# Designing a minibinder against a DUF1579 protein

The target is a bacterial DUF1579 domain-containing protein.

Target sequence: MLALSGLPTAASAAPPTPCSSPEHRQFDFWLGDWQVHKPDGGFAGFNRIASEYGGCVIHERYGTGRGYSGESLNVYDAARKVWHQSWVDDTGFLLTLEGRWNGKSMVLEGSAPGADGVMAKQRITWTPNVDGSVRQLWETADAKGVWSVAFDGKYTKK

Starting binder sequence: MRRGSSPLARALRRILEEYLRELGVDPRSVDVDRYVDLLVDTVGTFEDIIITQVLLQMAAYSGLPEEEKRRLHKKYFRRLREAIERHR

Predicted starting complex, target first:
């Protein structure tokens, strides 16, 4: 006689680990130790991007190799369903960006002073390529809303 | 401090010292060489963003009205950008 009493409650499995949703992995293509070049082949620096805090934070450490450096912390804010980046650097520049993965690229936007010293929209787009490289395109909008390139970089593994 | 004082570094230093004087800030009270190094180190990457930050930081210590600071910002952004382009 088979007794069915005492079947364990499978639905009581341990909760997921923090920051383990598919959304939290949307920026993982950026993890690595990178060298960065402009489209003309000019060297633009090194960037080390690491997963920290059990996968809750992606930490960028950038340097030109010539003395300039900056860092960012990147988090998927599950409560608002948005990615957030806070960037700081050797000049004391603060840039905060928020946005989403769109199925092809990570697109984050914010505001910071533009070329005339007046607050302007900023947009950075990271696109993973099939060969494992990543393109980072940073654009600034003018007062008429016309976007122009502030930086265009190609990441390849060291 | 950079060794060998490149023509670009010298031009940027002169321009930043002029900017500080127009702001009413004694250039000797600022580590201008550090700012020049940061500008030179970012040429070919995102120098326009770094120029903007340098000018804003220097202007933060000036007592000038904001409208005058904006006028000087535009003037010196152009001058710094032109110096970089001449040495590109």
């Amino acid at each position: 006689m088979l007794a069915l009493s005492g079947l364990p409650t499978a639905a009581s499995a341990a909760p997921p680990t923090p920051c383990s949703s598919p959304e939290h992995r949307q920026f993982d293509f950026w993890l690595g130790d990178w060298q960065v070049h402009k489209p003309d082949g000019g060297f633009a620096g090194f960037n080390r991007i690491a997963s920290e805090y059990g996968g809750c934070v992606i930490h960028e450490r950038y340097g030109t190799g010539r003395g300039y450096s900056g860092e960012s912390l990147n988090v998927y804010d599950a409560a608002r369903k948005v990615w957030h980046q806070s960037w700081v650097d050797d000049t004391g520049f603060l840039l905060t960006l928020e946005g989403r993965w769109n199925g092809k690229s990570m697109v984050l936007e914010g505001s910071a002073p533009g070329a005339d010293g007046v607050m302007a929209k900023q947009r950075i787009t990271w696109t993973p390529n099939v060969d494992g490289s990543v393109r980072q395109l940073w654009e600034t909008a003018d007062a008429k809303g016309v976007w122009s390139v502030a930086f265009d970089g190609k990441y390849t593994k060291k | 401090m950079r060794r060998g004082s490149s023509p670009l570094a010298r031009a940027l230093r002169r321009i930043l010292e002029e900017y500080l004087r127009e702001l009413g800030v004694d250039p000797r009270s600022v580590d201008v060489d550090r700012y020049v190094d940061l500008l030179v180190d970012t040429v070919g990457t995102f120098e326009d963003i770094i120029i903007t930050q340098v000018l804003l930081q220097m202007a933060a210590y000036s007592g000038l009205p904001e409208e005058e600071k904006r006028r000087l910002h535009k003037k010196y952004f152009r001058r710094l950008r032109e110096a970089i382009e001449r040495h590109r």

Every structure here is a computed model of target and binder, and every binding outcome is a prediction rather than a measurement.

## The polar edges of the interface

What happens when the binder takes Ile50 to Arg in helix 3 and Lys74 to Ser in helix 4?

Predicted affinity falls. Arg50 keeps isoleucine's contacts with target Tyr68 and Thr91, adding a salt bridge to Asp89 and a hydrogen bond to Thr91, while Ser74, like lysine, only grazes the target. Elsewhere, binder Asp41 loses its packing against target Arg66, and binder Thr52 and His73 lose hydrogen bonds to the target backbone at Gly114 and Ala115. These losses may outweigh the gains.

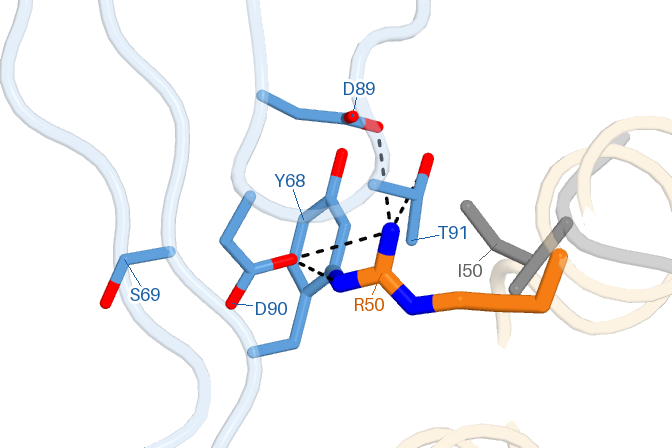
Binder Ile50 (gray) to Arg (orange), with target Tyr68, Asp89 and Thr91 in blue. In every panel, a dashed line is a polar contact in that particular model; the text follows the consensus of the predictions, so the two can differ.

How does the binder fare with Arg34 to Glu in helix 2 and Val43 to Gly in the following loop?

Predicted binding is reduced. Arg34 forms a salt bridge with target Asp90, and Val43 brushes target Arg66. The mutant cannot be placed reliably on the target, so charge repulsion from glutamate and a looser loop from glycine are only possible explanations.

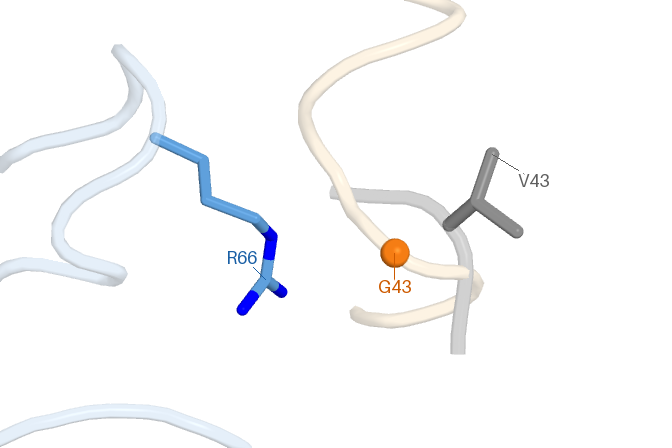
Binder Val43 to Gly, beside target Arg66.

What about Val40 to Ala in binder helix 2, with Lys74 to Ile?

This pair lowers predicted affinity. The original residues make only glancing contact, Val40 with target Arg66 and Lys74 with target Asp116. The mutant's modelled position is too uncertain for contacts to explain the loss.

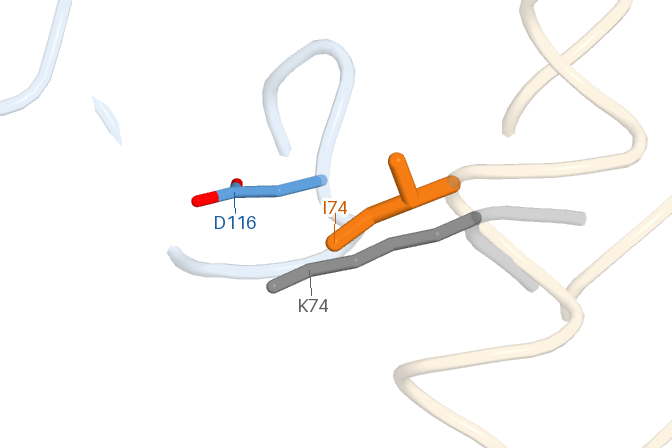
Binder Lys74 to Ile, beside target Asp116.

## The binder loop and the surrounding helices

What does Thr45 to Gln do in the binder loop?

It reduces predicted binding. Glutamine lies against target Ala44 and Phe151, as threonine does, and adds hydrogen bonds to Tyr62 and the Ala44 backbone. Those bonds may not repay the cost of holding a longer polar side chain still and stripping away its water.

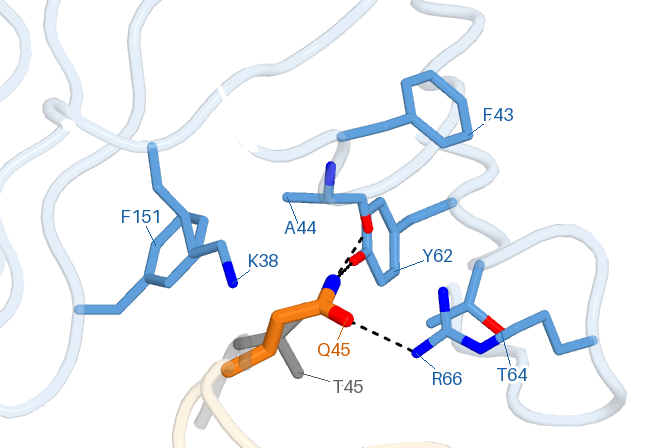
Binder Thr45 to Gln, among target Ala44, Tyr62 and Phe151.

Does Leu38 to Ile in binder helix 2 make a difference?

Predicted affinity rises, and this mutant replaces the starting design as the parent sequence. Leucine rests on target Tyr68, whereas isoleucine meets Thr91, and binder Asp41 gains a salt bridge to target Arg66. The two side chains are the same size, so branching nearer the backbone may let the helix settle differently.

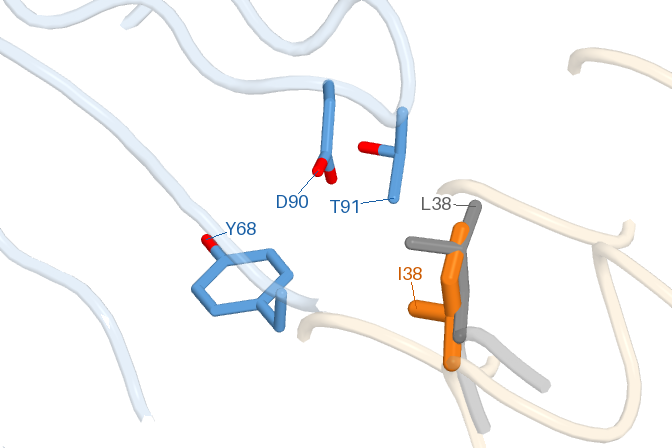
Binder Leu38 to Ile, with target Tyr68, Asp90 and Thr91.

What follows from Phe77 to Met in binder helix 4?

Predicted binding is essentially unchanged, and the parent sequence stays. Either side chain covers target Ala115, suggesting that a ring is unnecessary here. Binder Ile50 and Lys74 lose their packing against target Thr91 and Asp116, respectively, at little apparent cost.

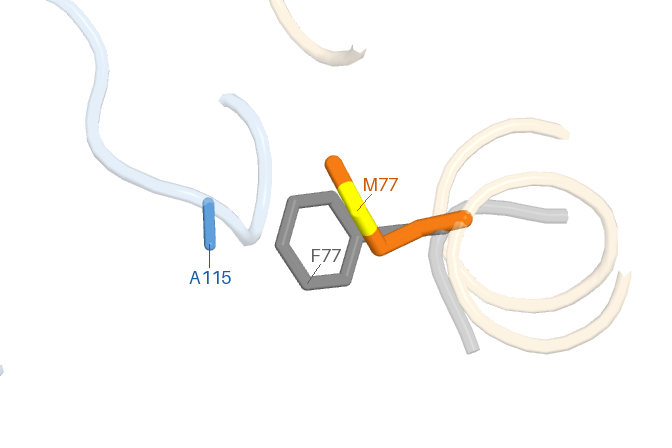
Binder Phe77 to Met, beside target Ala115.

## The target's aromatic patch and its borders

How do Phe46 to Ile in the binder loop and Ile49 to Gln in helix 3 work together?

Predicted affinity falls sharply. Ile46 keeps target Tyr68 and Phe151 within reach but trades Tyr62 for Trp138. Gln49 still meets target Phe93 and Trp138 but loses Ala150. Removing a ring and bringing a polar amide to this hydrophobic surface could both contribute.

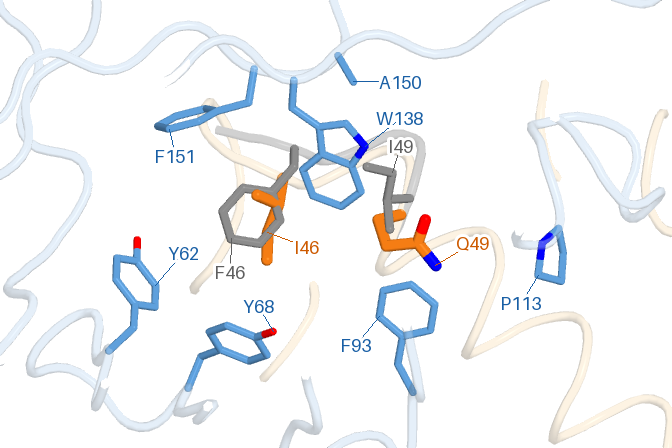
Binder Phe46 to Ile and Ile49 to Gln, with target Tyr62, Tyr68, Phe93, Trp138, Ala150 and Phe151.

What if the binder loop takes both Thr45 to Tyr and Phe46 to Tyr?

The result is reduced predicted binding. Tyr45 adds target Ala44 and Tyr62 to its position's contact with Phe151. Tyr46, however, leaves target Tyr62 and Tyr68 and sits against Trp138 and Phe151, while binder Ile49 loses target Ala150. The added bulk may crowd the loop out of its earlier fit.

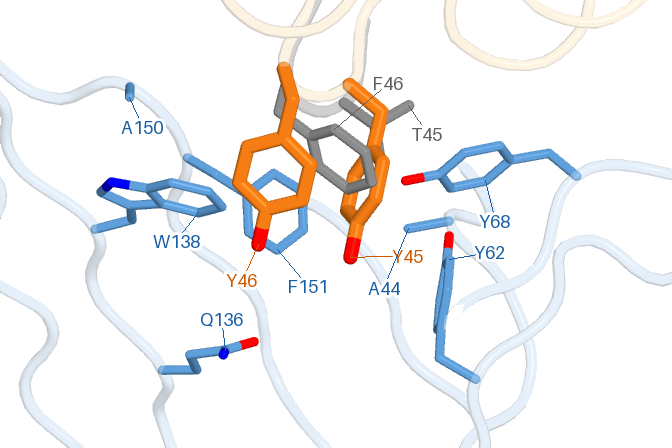
Binder Thr45 to Tyr and Phe46 to Tyr, with target Ala44, Tyr62, Tyr68, Trp138 and Phe151.

What comes of Thr42 to Met in binder helix 2, paired with Ile49 to Pro?

Predicted binding is improved, and both changes enter the parent sequence. Met42 leans on target Tyr68 as threonine does, and its flexible, nonpolar side chain may fit the ring better. Pro49 gives up target Phe93 but keeps Trp138 and Ala150, and proline may stiffen the start of helix 3. Neither change can be credited alone.

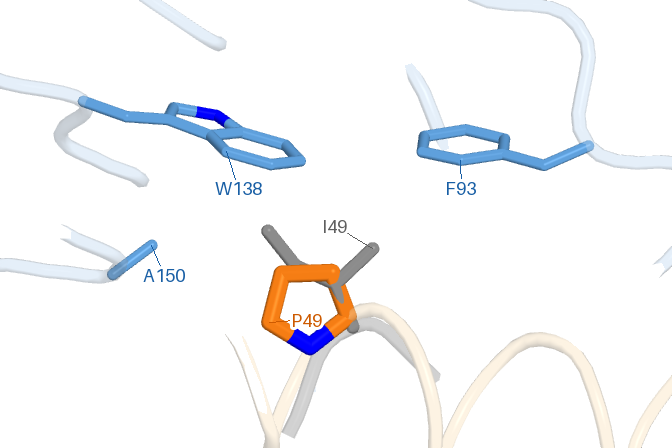
Binder Ile49 to Pro, with target Phe93, Trp138 and Ala150.

How does the binder respond to Thr45 to Val in its loop and Gln57 to Lys in helix 3?

Its predicted affinity rises, and both changes are carried forward. Valine resembles threonine in shape but lacks the hydroxyl, which may suit its contacts with target Phe151 and now Ala44. Lys57 lies against target Gly92, giving up glutamine's packing and backbone hydrogen bond at Thr91. Binder Arg3 also loses a hydrogen bond to the target's Arg66 backbone.

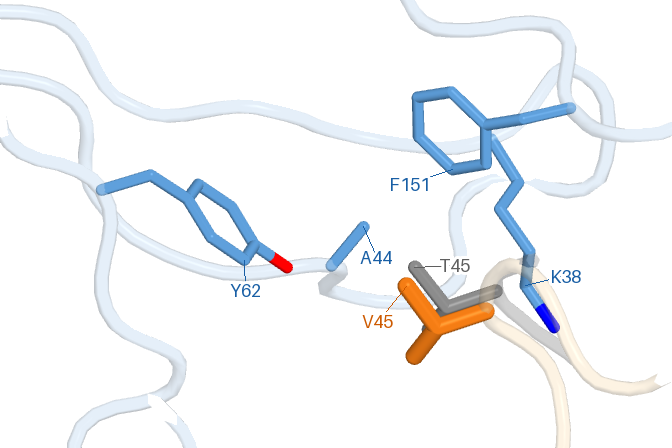
Binder Thr45 to Val, with target Ala44 and Phe151.

What if Met42 to Thr and Lys57 to Gln restore those starting binder residues?

Predicted binding is greatly reduced. Thr42 still touches target Tyr68, and the hydrogen bonds from binder Gln57 and Arg3 return. Binder Asp41, though, loses its salt bridge to target Arg66 and its hydrogen bond and packing with Thr64. Met42 may help position its neighbour, although this pair does not isolate that effect.

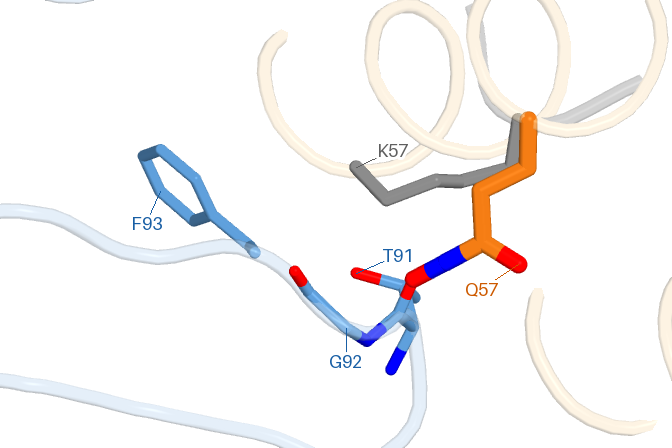
Binder Lys57 to Gln, with target Thr91, Gly92 and Phe93.

Where does Phe46 to Tyr lead when combined with Leu56 to Ile in binder helix 3?

It leads to a steep fall in predicted affinity. Ile56 preserves leucine's contact with target Pro113. Tyr46 again loses target Tyr62 and Tyr68, keeping Trp138 and Phe151, and binder Pro49 loses target Ala150. The repeated pattern suggests that the hydroxyl displaces the ring, though Ile56 may share responsibility.

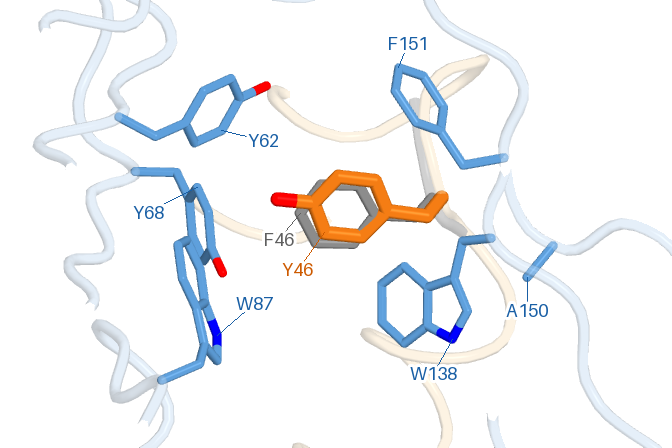
Binder Phe46 to Tyr, among target Tyr62, Tyr68, Trp138 and Phe151.

## The target's loops and neighbouring rings

What is the effect of Gly44 to Asp in the binder loop, with Phe77 to Val?

Predicted affinity falls. Asp44 keeps glycine's backbone hydrogen bond to target Lys38, but binder Phe46 loses target Tyr62. The shorter Val77 hardly reaches target Ala115. A distorted loop, thinner packing at helix 4, or both could explain this.

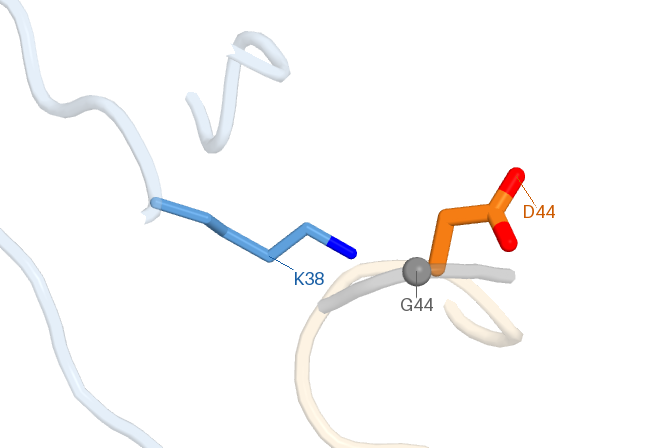
Binder Gly44 to Asp, beside target Lys38.

What does binder Met42 to Lys do on its own?

It greatly reduces predicted binding. Lysine still lies along target Tyr68 and adds a hydrogen bond to Tyr62, while binder Arg3 gains contact with target Arg66. However, binder Ile38 loses target Asp90, and binder Asp41 loses its hydrogen bond to the target's Gly67 backbone. A charge is probably costly to shelter beside these rings and may unsettle helix 2.

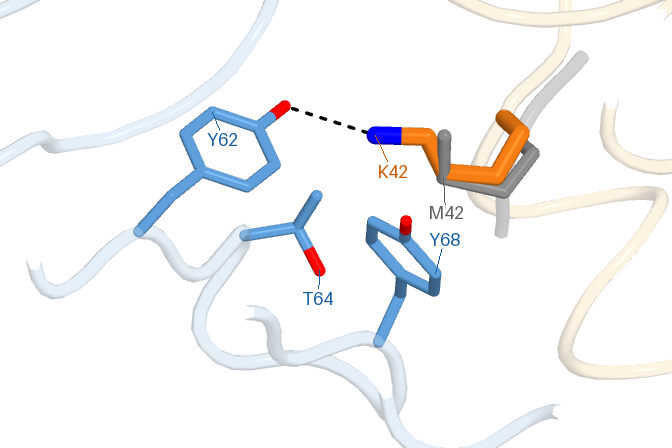
Binder Met42 to Lys, with target Tyr62, Thr64 and Tyr68.

How about His73 to Val in binder helix 4?

Predicted affinity drops. Histidine rests against target Asp116 and Gly117 and hydrogen-bonds to the backbone of Ala115 and Gly117, whereas valine only touches Ala115. Binder Thr52 shifts from target Pro113 toward Gly114 and Ala115, losing its hydrogen bond to Gly114. This target loop seems to favor a polar partner for its backbone.

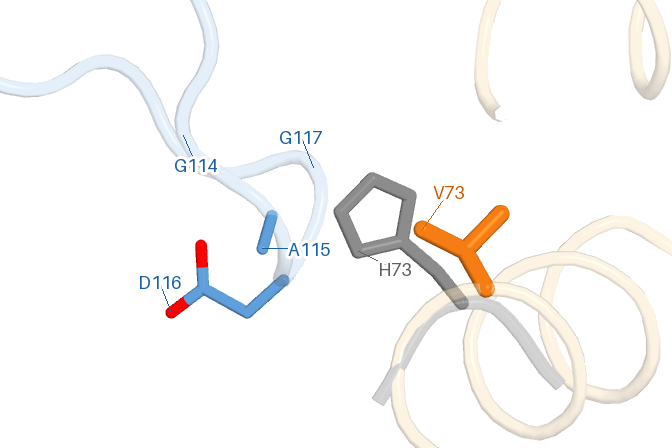
Binder His73 to Val, with target Gly114, Ala115, Asp116 and Gly117.

What happens with Phe46 to Trp and Phe77 to Trp in the binder?

Predicted binding is about the same, so the parent sequence is kept. Trp46 retains target Tyr62, Tyr68, Trp138 and Phe151 and also reaches Trp87, while binder Trp77 stays against target Ala115. Together, the larger rings appear to be tolerated without a clear benefit.

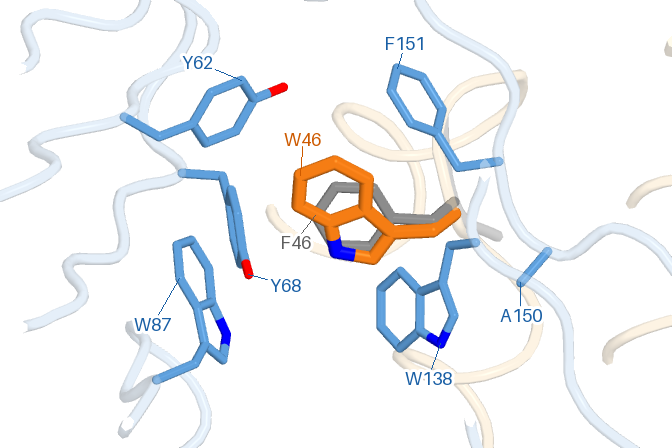
Binder Phe46 to Trp, among target Tyr62, Tyr68, Trp87, Trp138 and Phe151.

## The whole interface

The best design carries Leu38 to Ile, Thr42 to Met, Thr45 to Val, Ile49 to Pro and Gln57 to Lys. Its predicted binding is greatly improved over the start, and its interface is modelled with confidence.

Final binder sequence: MRRGSSPLARALRRILEEYLRELGVDPRSVDVDRYVDILVDMVGVFEDPIITQVLLKMAAYSGLPEEEKRRLHKKYFRRLREAIERHR

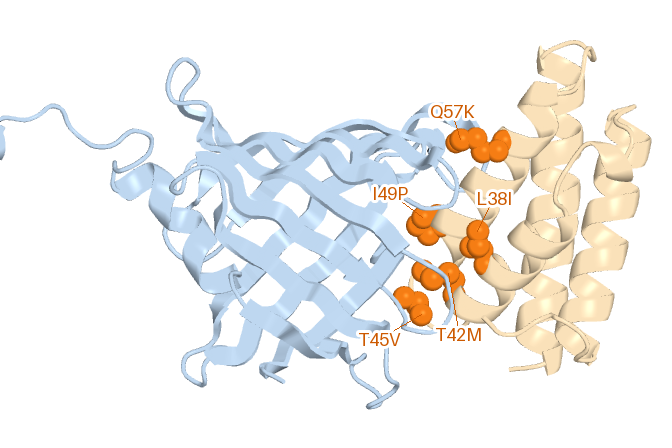
The final complex, with the target pale blue, the binder pale orange and side chains that differ from the start as orange spheres.

The predictions favor a nonpolar centre on the binder. Position 46 suits phenylalanine or tryptophan spanning target Tyr62, Tyr68, Trp138 and Phe151. Around it, binder Met42 meets target Tyr68, Val45 meets target Ala44 and Phe151, and Pro49 meets target Trp138 and Ala150. Much of this evidence, like that for binder Lys57, comes from paired changes.

At the edges, they favor binder Ile38, with Asp41 placed to engage target Thr64 and Arg66, and binder His73 bonded to the target backbone. Binder position 77 accepts several large hydrophobic side chains. Binder Arg34 and Gly44 seem worth keeping, though neither is tested alone.

The predictions disfavor lysine at binder position 42, glutamine at 45, valine at 73, and probably tyrosine or isoleucine at 46. They also caution against adding a hydrogen bond or salt bridge at the expense of neighbouring contacts.